User: The target is the imidazole glycerol phosphate synthase subunit HisH from Desulfitobacterium hafniense, and the binder is an antibody Fv.
Target sequence: MIGIIDYGRGNLRSVEKALWKLGYPAKVLESPAELMAVKGIILPGVGAFADAMAALEEKGWIQPLIHYAHSGMPFLGICLGMQVLFEVGEEHGEHKGLGLLPGRVVRFPAGRKIPHMGWNTLHQEKPCRLLEGIPDEAYFYFVHSYYVASEEQEILAGMSDYGVPFPALVGRDNVWGAQFHPEKSSPWGLKLLENFGKWVNEDATVSSHRS
Starting antibody, VH (H:) and VL (L:), each numbered sequentially: VH: EVKLHQSGAELVNPGASVKISCKAPGYIFDYMYVEWVKQRPGHGLEWIGEIDQEDGETNYNEKFKDKATFTADTSSNTAYMQLSSLTSDDSAVYYCAKGAFRYWGQGTTVTVSS VL: DIELTQSPSSMYASLGERVTITCKASQDLADLLNWFQQKPGKSPKTLIYHANNLADGVPSRFSGSGSGQDYSLIISSLEFEDMGIYYCLQNLEDPYTFGGGTKLELK
Structures and binding outcomes here are all computed estimates; none has been measured. Trial 1 is H:Y33F + L:N52D. What do the old residues touch?

Reply: H:Tyr33, in CDR-H1, lies against the target's Lys17, Trp20 and Lys21. L:Asn52, in CDR-L2, only grazes the target's Lys198.

Predicted binding is improved, so both mutations enter the baseline. H:Phe33 keeps all three neighbours, and L:Asp52 still only grazes Lys198. Nearby, H:Tyr31 loses its contacts with the target's Gly23 and Pro25. An aromatic ring without a hydroxyl may suit Trp20 and the carbon chains of the lysines, and an acid may suit a lysine-rich surface, but the pair can't be separated.

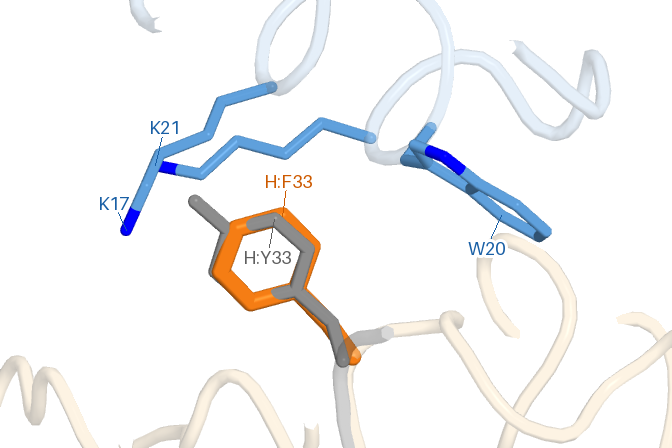
H:Y33F beside target residues Lys17, Trp20 and Lys21, with the old side chain in gray, the new one in orange and the target in blue. Here and below, any dashes link polar atoms that lie close in one sampled model; some don't hold up in repeat predictions, and the text doesn't count them.

User: Trial 2 is L:A30V. It adds a little bulk in CDR-L1. What is there now?

Reply: L:Ala30 sits against the target's Pro187 and Trp188, a greasy patch where a larger aliphatic side chain could either fill space or clash.

The modelled interface deteriorates badly, and the baseline stays put. With valine, the antibody can't be placed reliably, so there are no new contacts to read. The likely reason is size: the extra carbons may not fit so close to Pro187 and Trp188.

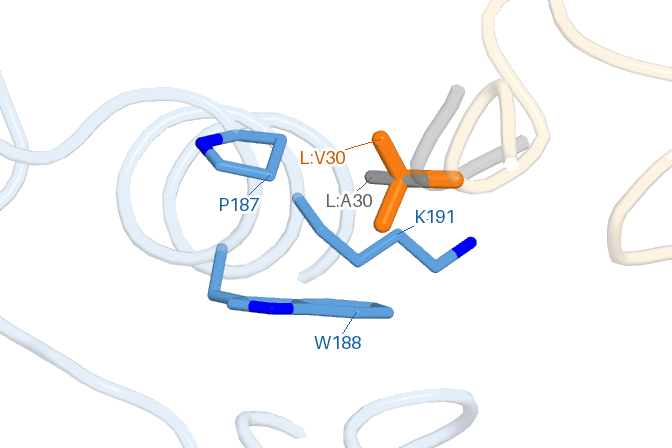
L:A30V beside target residues Pro187, Trp188 and Lys191.

User: Trial 3 is H:Y31G + H:R102I. What do those two do in the baseline?

Reply: H:Tyr31, in CDR-H1, rests on the target's Trp20. H:Arg102, in CDR-H3, has a side chain that hydrogen-bonds to the backbone of the target's Leu22 and Gly23 and also lies against Gly23.

Predicted binding is sharply reduced, and neither mutation is kept. The model finds no trustworthy placement. Isoleucine can't make the side-chain hydrogen bonds that arginine makes, which is a plausible cause, but glycine also removes a whole side chain, so the blame can't be assigned.

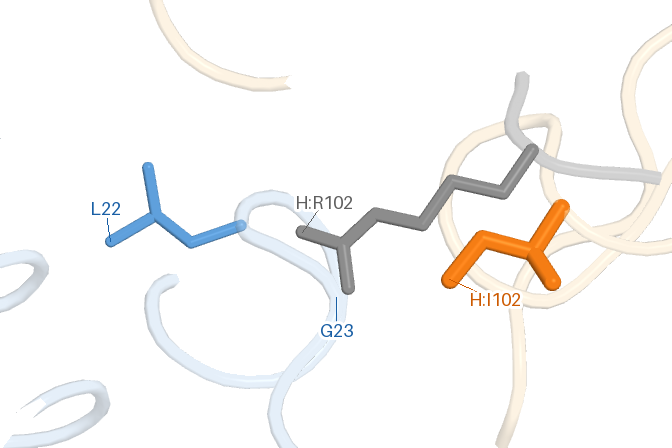
H:R102I beside target residues Leu22 and Gly23.

User: Trial 4 revisits one of those positions alone, with H:Y31S. The baseline still has tyrosine against the target's Trp20. What happens with the small polar residue?

Reply: The modelled interface improves, and H:Ser31 joins the baseline. It still touches Trp20, so the contact list doesn't explain the gain. Perhaps a bulky ring is simply not needed here.

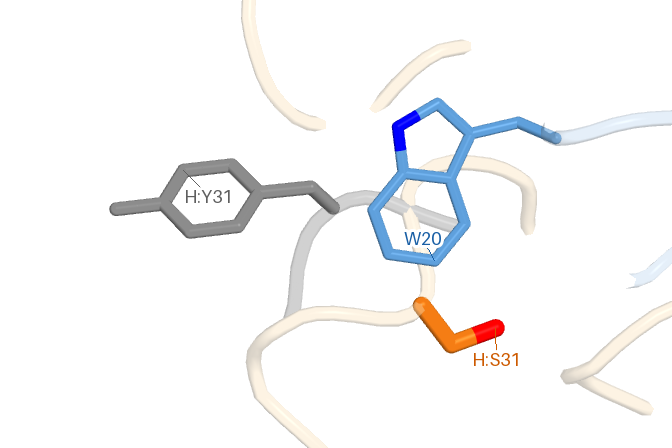
H:Y31S beside target residue Trp20.

User: Trial 5 is H:R102Q + L:D31E. One swaps a charged side chain for a neutral one; the other lengthens an acid. What are the starting contacts?

Reply: In this baseline H:Arg102 makes only light contact with the target's Leu22 and Gly23. L:Asp31, in CDR-L1, lies against the target's Lys191 and forms a salt bridge with it.

Predicted binding falls steeply, and the baseline is unchanged. Again no dependable pose emerges. Glutamine lacks arginine's charge and reach, while glutamate keeps the acid but needs more room; either could be at fault.

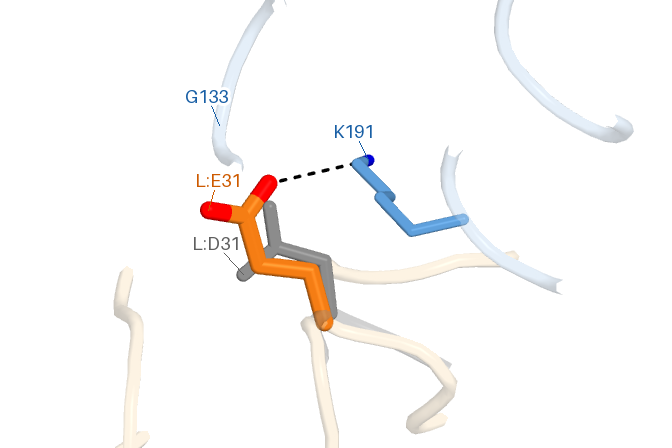
L:D31E beside target residues Gly133 and Lys191.

User: Trial 6 also lengthens an acid, this time in CDR-L3: L:D94E. What does the aspartate reach?

Reply: L:Asp94 comes only marginally near the target's Lys21.

This time predicted binding is improved, and L:Glu94 is carried forward. It forms a salt bridge with Lys21. The extra length probably lets the negative charge meet the lysine.

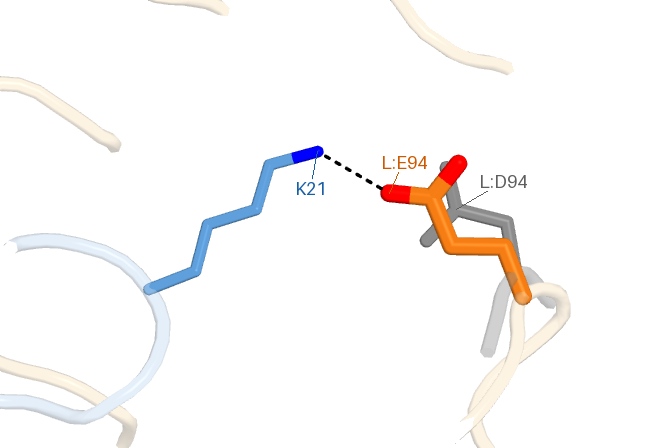
L:D94E beside target residue Lys21.

User: Trial 7 stays in CDR-L3 with L:L92S, trading a greasy side chain for a small polar one. What does the leucine do?

Reply: L:Leu92 covers the target's Pro187.

The modelled interface deteriorates by a wide margin, so leucine stays. The serine's backbone hydrogen-bonds to the target's Ser186, and L:Leu32 gains contact with the target's Leu190. Against that, the packing on Pro187 is gone, as are hydrogen bonds from H:Arg102 to the backbone of Gly23 and from L:Asn53 to Lys198. Lost hydrophobic cover is the likeliest cause.

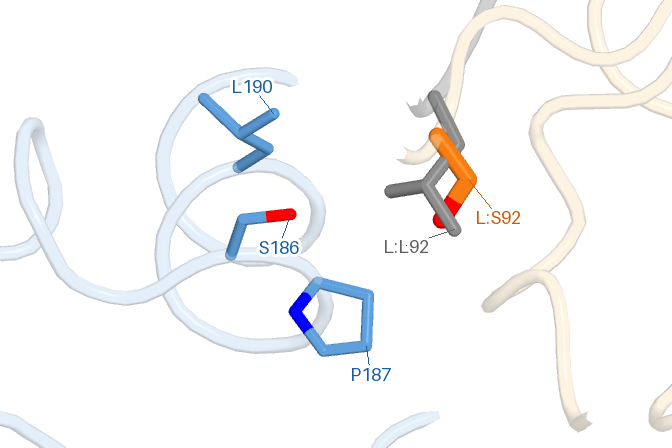
L:L92S beside target residues Ser186, Pro187 and Leu190.

User: Trial 8 is H:D55N, in CDR-H2. The size hardly changes, but the charge goes. Which target residues feel it?

Reply: H:Asp55 forms salt bridges with the target's Arg13 and Lys17.

Predicted binding is far weaker, and aspartate remains in the baseline. H:Asn55 has just a slight contact with Arg13. H:Asp52 also loses its salt bridge with Lys17, and L:Asn53 its hydrogen bond to Lys198. Since the two side chains are so alike in size, the missing negative charge is the probable reason.

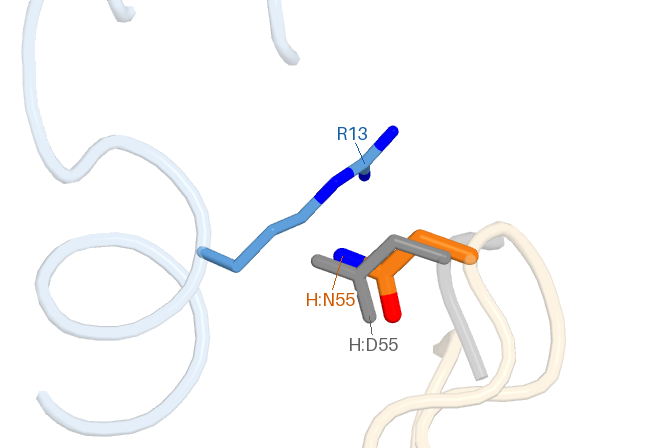
H:D55N beside target residue Arg13, with the old binder laid onto the new pose.

User: Trial 9 is H:S31Y, which puts the original tyrosine back into the current baseline. The serine touches Trp20. Does the larger ring matter now?

Reply: Predicted binding is essentially unchanged, and serine is retained. H:Tyr31 touches Trp20 and regains the target's Gly23 and Pro25, yet those extra contacts bring no visible benefit. Together with trial 4, this suggests that the position tolerates either residue, with at most a modest preference for serine.

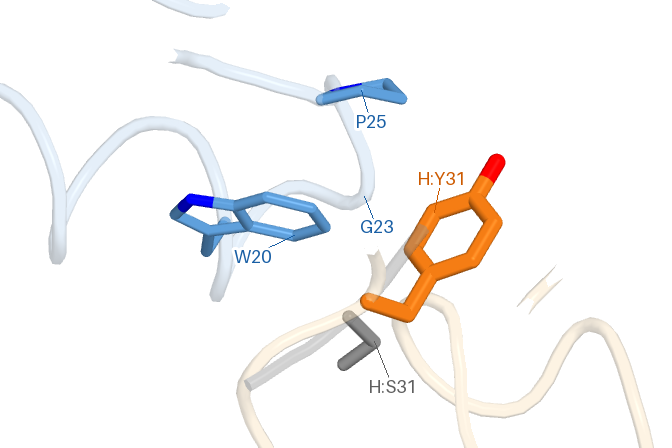
H:S31Y beside target residues Trp20, Gly23 and Pro25.

User: Trial 10 is H:F33Y + L:E94D, so both positions return to their starting residues. What is at stake?

Reply: H:Phe33 lies against the target's Lys17, Trp20 and Lys21, and L:Glu94 holds its salt bridge with Lys21.

The modelled interface is much worse, and the baseline keeps Phe and Glu. H:Tyr33 no longer contacts Lys17, and L:Asp94 falls back to a faint contact with Lys21. L:Asp52 does gain a salt bridge with Lys198, but that doesn't compensate. Trial 6 shows separately that glutamate is favored at L:94; how much the tyrosine adds to the loss remains open.

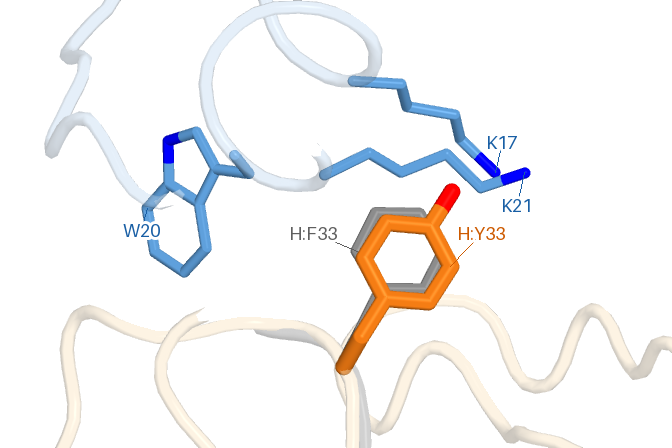
H:F33Y beside target residues Lys17, Trp20 and Lys21.

User: Trial 11 is L:L32Y + L:E94Y, two tyrosines in the light chain. What do they replace?

Reply: L:Leu32, in CDR-L1, rests on the target's Leu22, and L:Glu94 pairs with Lys21.

Predicted binding is greatly reduced; neither tyrosine is kept. The model has no reliable pose to offer. Tyrosine at L:94 can't supply the negative charge that pairs with Lys21, and at L:32 it is bulkier than leucine. Either change, or both, could be responsible.

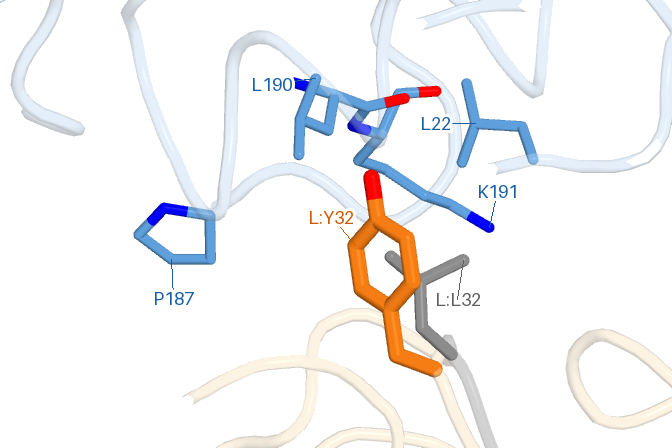
L:L32Y beside target residues Leu22, Pro187, Leu190 and Lys191.

User: Trial 12 is L:Y96N, in CDR-L3. Does that tyrosine do much at the interface?

Reply: Directly, very little: L:Tyr96 has only a glancing contact with the target's Lys21.

Even so, the modelled interface deteriorates severely, and tyrosine stays. H:Asn96 would be the wrong chain to look at; it is L:Asn96 that has no lasting contact with the target. So slight a lost contact doesn't account for so large a drop. The ring may help support the loops around it, though the contacts can't show that.

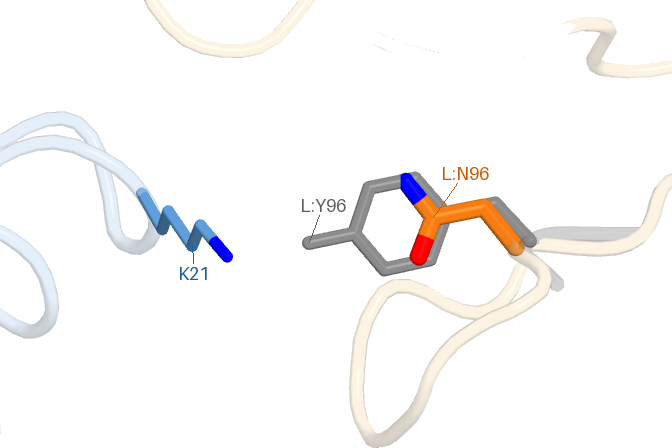
L:Y96N beside target residue Lys21.

User: Trial 13 is H:M32R, which puts a positive charge into CDR-H1. What surrounds the methionine?

Reply: H:Met32 lies against the target's Glu16 and Trp20. Lysines are close by as well, so the new charge could find a partner or a rival.

Predicted binding is improved, and H:Arg32 enters the baseline. It keeps both neighbours and adds a salt bridge with Glu16. It also sits near the like-charged Lys17, and H:Asp52 loses its salt bridge with Arg13. The attraction to Glu16 presumably outweighs these costs.

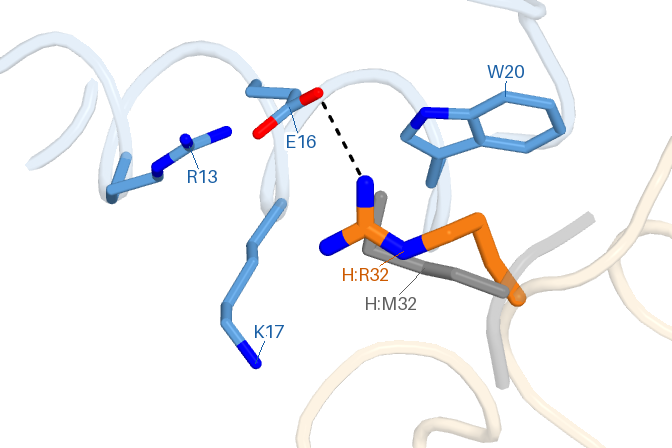
H:M32R beside target residues Arg13, Glu16, Lys17 and Trp20.

User: Trial 14 is H:A100N, in CDR-H3. What does the small alanine touch?

Reply: H:Ala100 lightly brushes the target's Lys21, Leu22 and Gly23.

The prediction turns strongly against this mutation, and alanine is kept. H:Asn100 presses on Leu22, so it has more contact there, not less. A larger, polar side chain against a greasy leucine is probably a poor match.

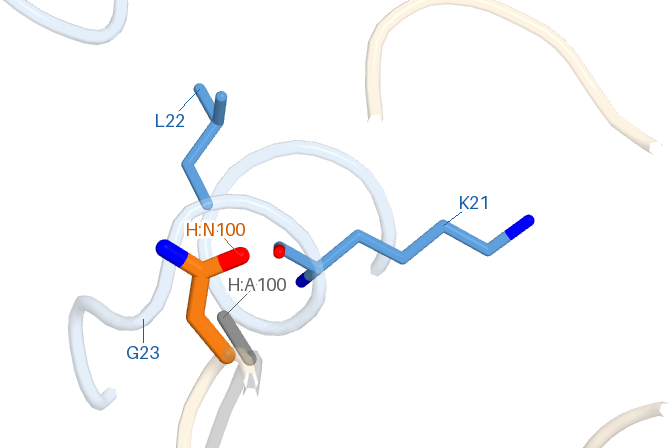
H:A100N beside target residues Lys21, Leu22 and Gly23.

User: Trial 15 is L:D28E, one more lengthened acid, in CDR-L1. What does the aspartate contact?

Reply: L:Asp28 lies against the target's Trp188.

Predicted binding is improved, and L:Glu28 becomes part of the baseline. It rests on the same tryptophan, so the listed contacts don't explain the gain. The longer chain may cover the ring a little better, but that is a guess.

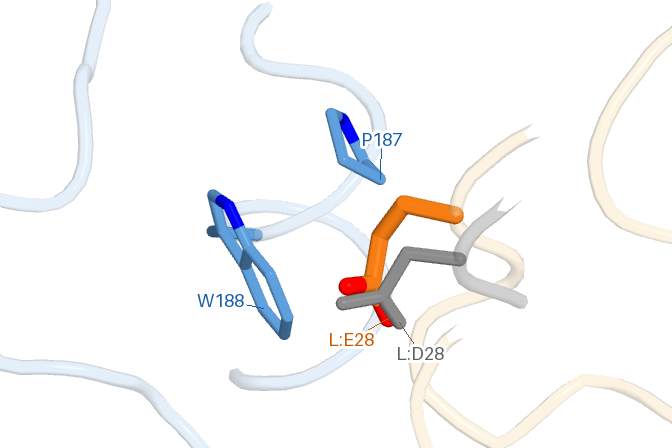
L:D28E beside target residues Pro187 and Trp188.

User: Which design comes out on top, and what does it carry?

Reply: The best is the baseline after trial 15, with H:Y31S + H:M32R + H:Y33F + L:D28E + L:N52D + L:D94E. Its predicted binding is far better than the starting antibody's, and its modelled interface is confident.
Final antibody, VH and VL: VH: EVKLHQSGAELVNPGASVKISCKAPGYIFDSRFVEWVKQRPGHGLEWIGEIDQEDGETNYNEKFKDKATFTADTSSNTAYMQLSSLTSDDSAVYYCAKGAFRYWGQGTTVTVSS VL: DIELTQSPSSMYASLGERVTITCKASQELADLLNWFQQKPGKSPKTLIYHADNLADGVPSRFSGSGSGQDYSLIISSLEFEDMGIYYCLQNLEEPYTFGGGTKLELK

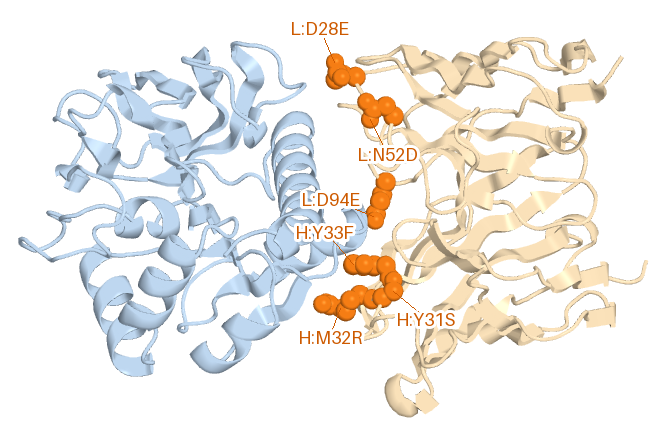
The whole final complex, with the target in pale blue, the antibody in pale orange and the side chains that differ from the start as orange spheres.

User: So what does this target want from a binder?

Reply: The predictions favor acids facing its basic helix. In the final model H:Glu50 and L:Glu94 pair with the target's Lys21, while H:Asp52, H:Asp55 and H:Glu57 pair with Lys17. Keep the charge at H:55, and prefer glutamate to aspartate at L:94. On the light-chain side, L:Asp31 pairs with Lys191; its longer version failed only alongside a change at H:102, so that verdict is uncertain.

One basic residue also helps: H:Arg32 reaches Glu16. H:Arg102 hydrogen-bonds to the backbone of Gly23, and both replacements failed, though always with a second mutation.

Around Trp20, Pro187 and Trp188, the predictions favor snug, mostly nonpolar contact: an aromatic at H:33, with phenylalanine probably ahead of tyrosine, leucine at L:92 and nothing larger than alanine at L:30. H:100 should also stay small. Leucine at L:32 suits Leu22, but tyrosine there was never tried alone. H:31 is forgiving, since serine and tyrosine both work, though glycine failed in a pair.

Avoid removing acids that face lysines, adding bulk where the fit is tight, or putting polar groups against greasy patches. And keep L:Tyr96: a residue with little direct contact can still matter.